The target is the toxin YhaV from Azospirillaceae, possibly a single domain of it, and the binder is a nanobody.

Target sequence: MPNSPFDTRNGWRLFTHLTFKTVYDGLVADVDHLAAKNPTDYTSHPKAKLLARINTLILEEIPADPNHKDYRQSTKLGDQYKNWFRVKFLKNRFRLFFRFDSTSKIIIYCWVNDENSLRKEGAKSDPYMVFSKMLKSGNPPGKWDDLVRQVVGSD

Starting nanobody: QVQLQESGGGLVQAGGSLRLTCALSERISSVIAMGWFRQPPGKEREFVASLSWIGSRTHYTDSVKGRFTISRDNAENTLYLQMNSLKTEDTAVYYCAAGKFSAGRYAGGADYWGQGTQVTVSS

In silico complex, binder last:
Amino acid sequence: MPNSPFDTRNGWRLFTHLTFKTVYDGLVADVDHLAAKNPTDYTSHPKAKLLARINTLILEEIPADPNHKDYRQSTKLGDQYKNWFRVKFLKNRFRLFFRFDSTSKIIIYCWVNDENSLRKEGAKSDPYMVFSKMLKSGNPPGKWDDLVRQVVGSD
Amino acid sequence: QVQLQESGGGLVQAGGSLRLTCALSERISSVIAMGWFRQPPGKEREFVASLSWIGSRTHYTDSVKGRFTISRDNAENTLYLQMNSLKTEDTAVYYCAAGKFSAGRYAGGADYWGQGTQVTVSS
């Protein structure tokens, strides 16, 4: 049985790969901790703002037009990964990487950097360097069919 | 004008089961967590369970763990609370809440509240 999307927006079925879920769940846990300490003020914290921004991106902005020209990264992940898309956000410090297929109307969110891997060209912690190494290791898979098999499953 | 609508409350004998449903009247793009709170007679409202839609995280108060299950329908913006092995202590008005942050288990994180549904557990 194929897995269900976590939401459908603008006709797009939305999924997350485990590589995205790991970062996302960690951020959620951090915001839960902040809320426990400061129930009325935690939403002003940078991590809460980061989570809110990611939620808007994955639920609203990306599904409105995942093929938008601003999401194309060209060769920064390496020549073999030109088909990967990403969103730049929060003053160019963060990247959210994803793939989509217009025929099946599927979007798969695959990774977002945290504060330990902010954008810094040339650095080993740079999001493009980190994600490129993840792709080379096969997690997430670089090919669409493998990615769909892992995330959506088979009929 | 977003509304949360609870249903499924009622009278049940101890040991019985009920399933509460909470539906949003319209899709709210920023809501990513929903939860249940309850107000027992003469007591303050207390947390029961919560679910974040993205990442599928659940939390339960200790007194309901193993007996209550929170879940949602991905397509419907609908939250469920399956309540099994009900006890007289579970008697309360149950409220659905929804929020923009995963901290739905704290009332300060909830942006929307339902009107409540009565659950009464008789011995």

The site is mostly helical, spanning target F20 to L59, with F6, R9 and T16 on strands. Numbering is sequential along each chain and follows no antibody scheme. All structures and binding effects here are computed predictions, not experimental findings.

Trial 1 introduces A103S in CDR3, where the alanine has no steady contact with the target. The mutation is predicted to enhance affinity and is kept. S103 hydrogen-bonds to target D32 through both backbone and side chain, which probably anchors the loop at this carboxylate.

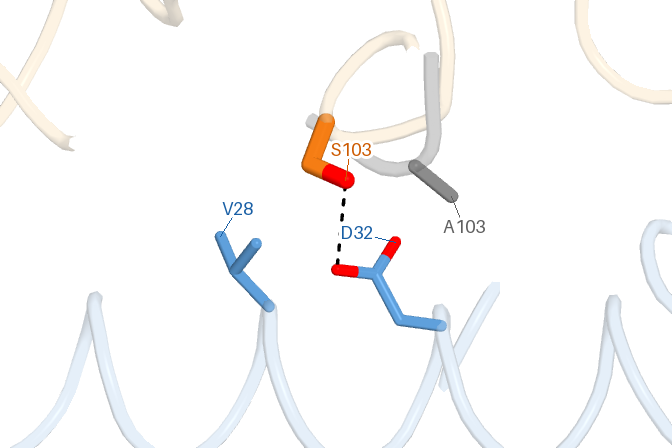
A103S beside target V28 and D32, with the old side chain gray, the new one orange and target residues blue. These views use one predicted model apiece and draw its polar contacts as dashes; a bond that most other predictions lack is treated as absent in the text.

Trial 2 makes F101L in CDR3, replacing a ring that now rests against target A52. Predicted binding improves, and the leucine is carried forward. It contacts target Y42, L51 and A52, suggesting that a branched aliphatic side chain fits this hydrophobic patch better.

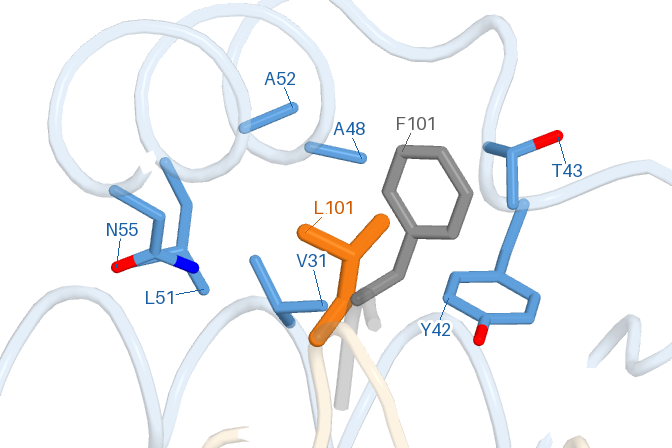
F101L among target Y42, L51, A52 and their neighbors.

Trial 3, S103G, removes the hydroxyl bonded to target D32. The model suggests essentially unchanged binding, and serine stays. Glycine retains the backbone hydrogen bond to D32, so that bond may matter more than the hydroxyl's.

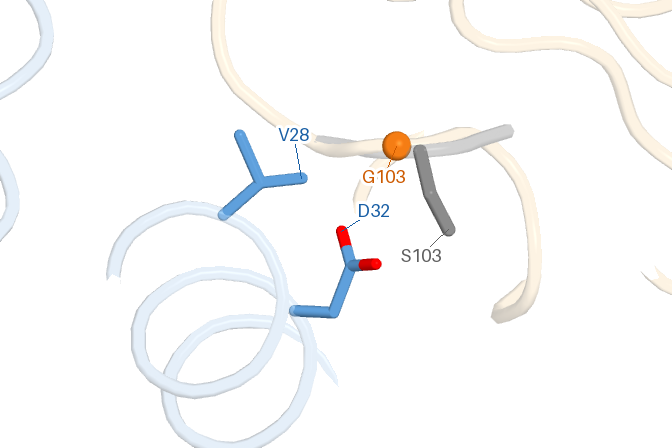
S103G beside target V28 and D32.

In trial 4, L101G removes the side chain lying against target Y42, L51 and A52. The variant is expected to bind far more weakly than the best design so far. Glycine only grazes target V31, Y42 and L51, and backbone hydrogen bonds to target T16 and N55 disappear. Lost hydrophobic burial is the likely cause.

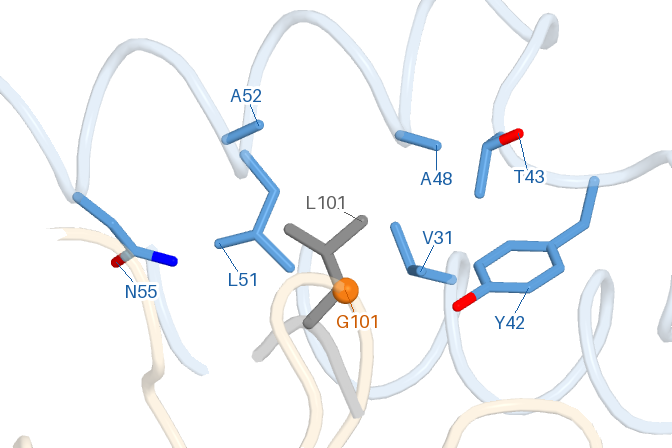
L101G with target V31, Y42, L51 and A52 among the residues drawn.

Trial 5 places G55S in CDR2, where glycine has only marginal contact with target K21 and D25. The predicted hold becomes much tighter, and the mutation is adopted. Serine lies against K21 and hydrogen-bonds to D25, apparently supplying a small polar partner for these charged residues.

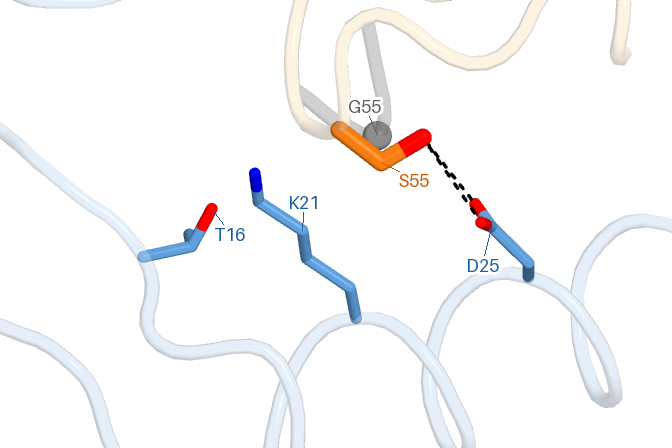
G55S near target T16, K21 and D25.

Trial 6 tests G109Q at a CDR3 position that brushes target A35 and Y42. It is predicted to be about neutral and is not retained. Glutamine settles against A35 while binder L101 loses contact with Y42, changes that may offset each other.

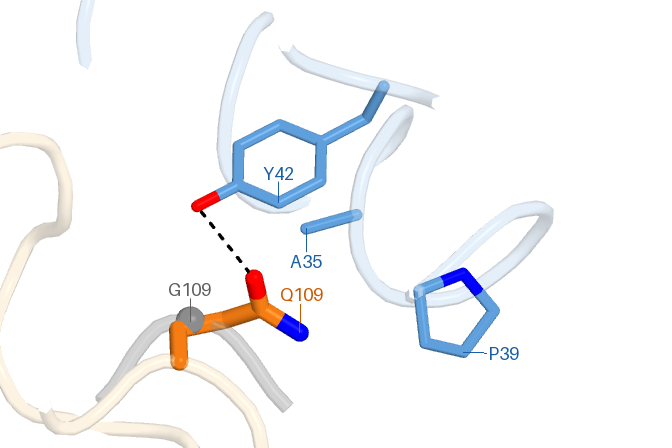
G109Q near target A35, P39 and Y42.

Trial 7 combines L101F/G108A in CDR3. The leucine contacts target Y42, L51 and A52, while the glycine skims target A35 and P39. Modelled binding suffers greatly. F101 touches target Y42, T43 and A52 but misses L51, and A108 meets P39. Trial 2 makes the phenylalanine a suspect, but this pair does not separate the effects.

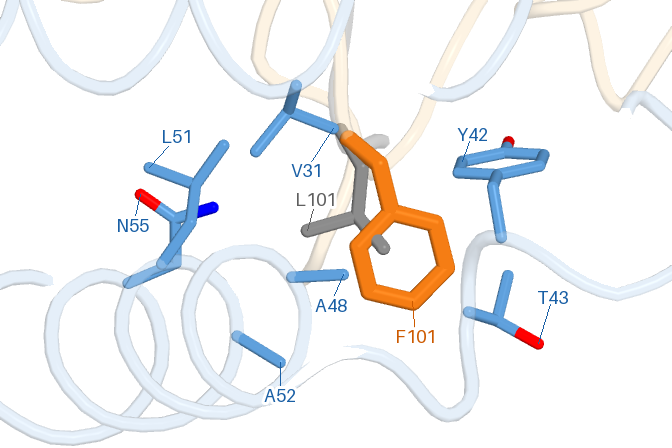
L101F among target Y42, T43, L51, A52 and nearby residues.

Trial 8, W53M, replaces a CDR2 tryptophan that has only slight contact with target F6. The calculation indicates similar binding, and tryptophan stays. Methionine is equally remote from F6, so this side chain probably contributes little.

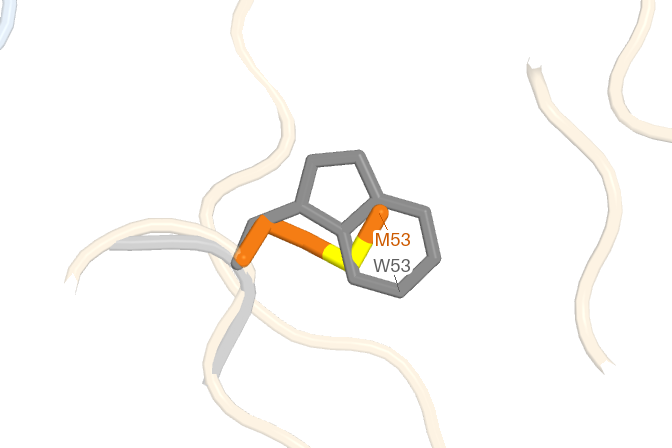
W53M, with no target residue close enough to be drawn.

Trial 9 makes I54Y in CDR2. The isoleucine nestles against target F6, Y24 and I58, and its backbone hydrogen-bonds to target T16. The mutant is expected to fall far short of the best design so far. Tyrosine keeps F6 and Y24 but loses I58 and T16, while binder S55 and R57 lose contact with target D25. The larger ring probably displaces the loop.

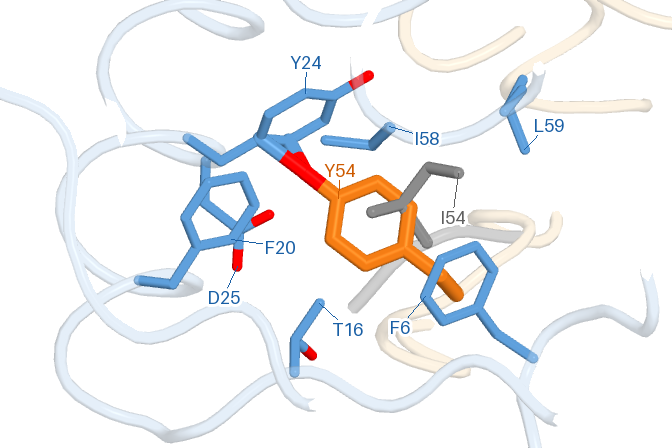
I54Y among target F6, T16, Y24, D25, I58 and their neighbors.

Trial 10 pairs I32V in CDR1, where isoleucine touches target N55, with L101F, where leucine contacts target Y42, L51 and A52. The computed hold is much looser. V32 still meets N55, whereas F101 again trades L51 for target T43. Phenylalanine is common to both weakened pairs, although neither isolates it.

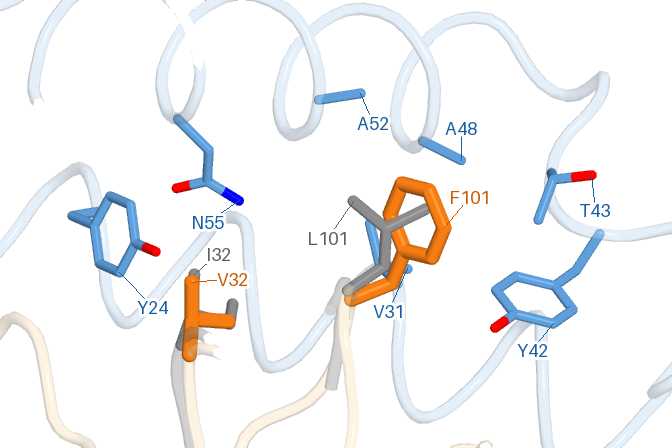
I32V/L101F with target Y42, T43, A52 and N55 among the residues drawn.

Trial 11, I54K, puts a charge in place of the isoleucine that contacts target F6, T16, Y24 and I58. It is predicted to reduce affinity sharply. The complex cannot be modelled reliably, so new contacts are unknown, but burying a charge in a hydrophobic pocket is plausibly costly.

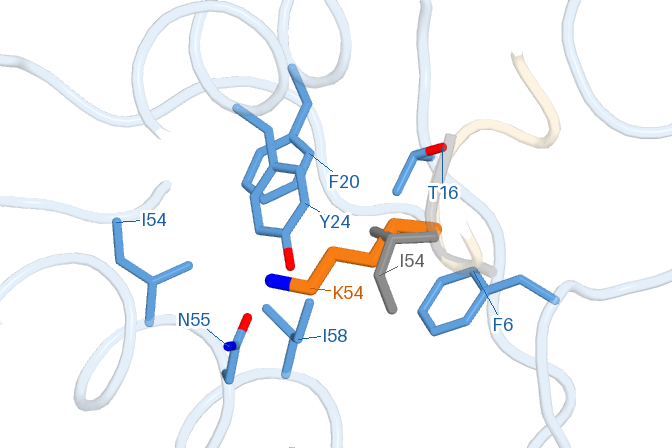
I54K laid onto the earlier design's pose, near target F6, Y24 and I58.

Trial 12 enlarges two serines with S55M/S103Q. S55 touches target K21 and bonds to target D25, while S103 bonds to target D32. Predicted binding deteriorates greatly. M55 lies against target Y24, D25 and V28 without the hydrogen bond, and binder I54 loses its bond to target T16. Q103 keeps both bonds to D32 and adds contact with V28. The contacts point toward methionine, but neither mutation is tested alone.

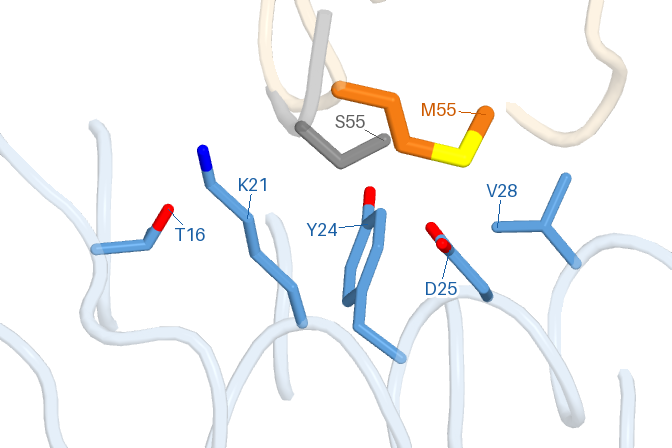
S55M near target T16, K21, Y24, D25 and V28.

Trial 13 tests I32V alone, shortening the side chain beside target N55. Modelling suggests little change in binding, and isoleucine stays. Valine preserves the N55 contact, while binder I54 loses its bond to target T16 at no evident net cost. This implicates L101F in the decline in trial 10.

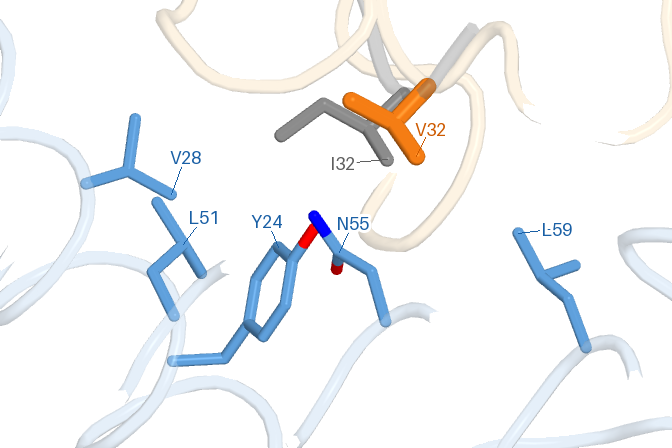
I32V with target Y24, V28, L51, N55 and L59.

Trial 14 repeats L101G with S55 now present, again removing the leucine from target Y42, L51 and A52. This variant is expected to bind much more weakly than the best design so far. Glycine retains only a trace of contact with Y42, and the CDR2 serine apparently cannot compensate.

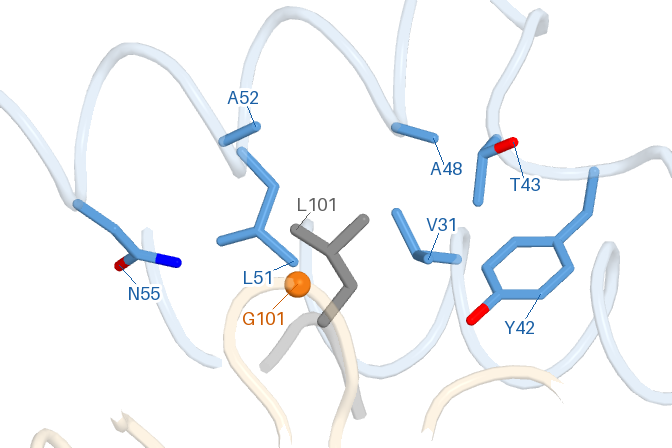
L101G among target Y42, L51, A52 and surrounding residues.

Trial 15, I54V, trims a carbon from the residue that contacts target F6, Y24 and I58 and bonds to target T16. The predicted hold loosens, though less than with tyrosine or lysine. Valine keeps the three hydrophobic partners but loses the T16 bond. Since that loss was tolerated in trial 13, poorer filling of the pocket is the likelier explanation.

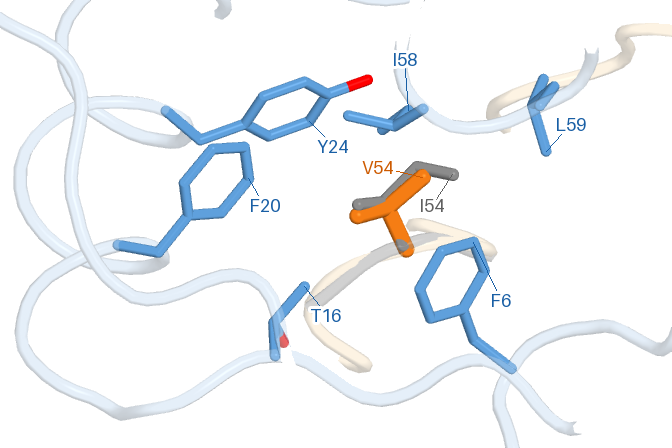
I54V among target F6, T16, F20, Y24, I58 and L59.

Trial 16 combines S52I in CDR2 with G108A in CDR3. The serine scarcely reaches target D25, and the glycine skims target A35 and P39. The pair is predicted to enhance affinity, and both mutations are kept. I52 lies against target Y24 and V28, and binder I32 also gains Y24, while A108 only brushes target A35 and A36. Added hydrophobic contact around Y24 is a plausible reason, but the contributions are not separated.

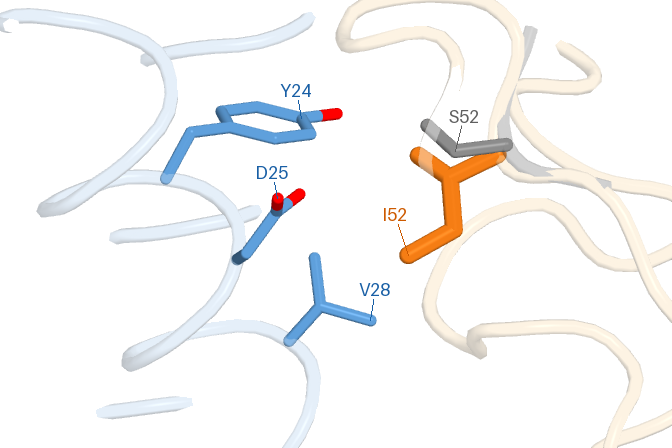
S52I beside target Y24, D25 and V28.

The best design overall carries S52I/G55S/F101L/A103S/G108A. Its interface is modelled with confidence, and it is predicted to bind far better than the starting nanobody.

Final nanobody: QVQLQESGGGLVQAGGSLRLTCALSERISSVIAMGWFRQPPGKEREFVASLIWISSRTHYTDSVKGRFTISRDNAENTLYLQMNSLKTEDTAVYYCAAGKLSSGRYAAGADYWGQGTQVTVSS

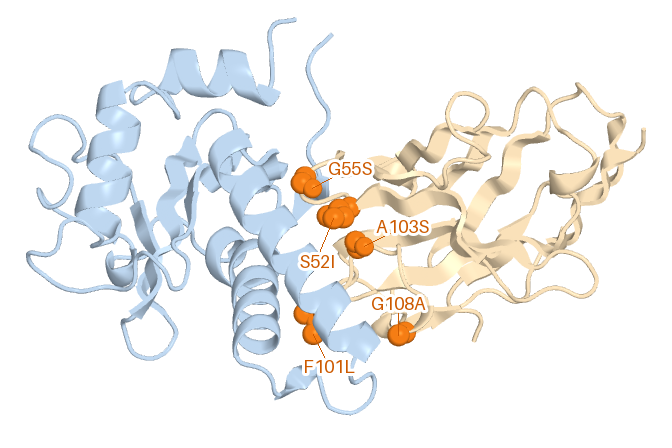
The final complex, with the target pale blue, the binder pale orange and side chains that differ from the start as orange spheres.

The predictions favor branched aliphatic side chains at two hydrophobic patches: isoleucine at binder position 54, against target F6, Y24 and I58, and leucine at 101, against target Y42, L51 and A52. Isoleucine at 52 extends this packing over target Y24 and V28, although its evidence comes from a paired mutation. The target's acidic residues appear to suit small polar partners, with serine at binder position 55 bonding to D25 and serine or glycine at 103 offering a backbone hydrogen bond to D32. Binder positions 32, 53 and 109 tolerate the substitutions tried.

The predictions disfavor tyrosine, lysine and, less strongly, valine at binder position 54, glycine or phenylalanine at 101, and enlarging the serines at 55 and 103 together. At both hydrophobic patches, matching the size and shape of the space appears to matter more than adding bulk.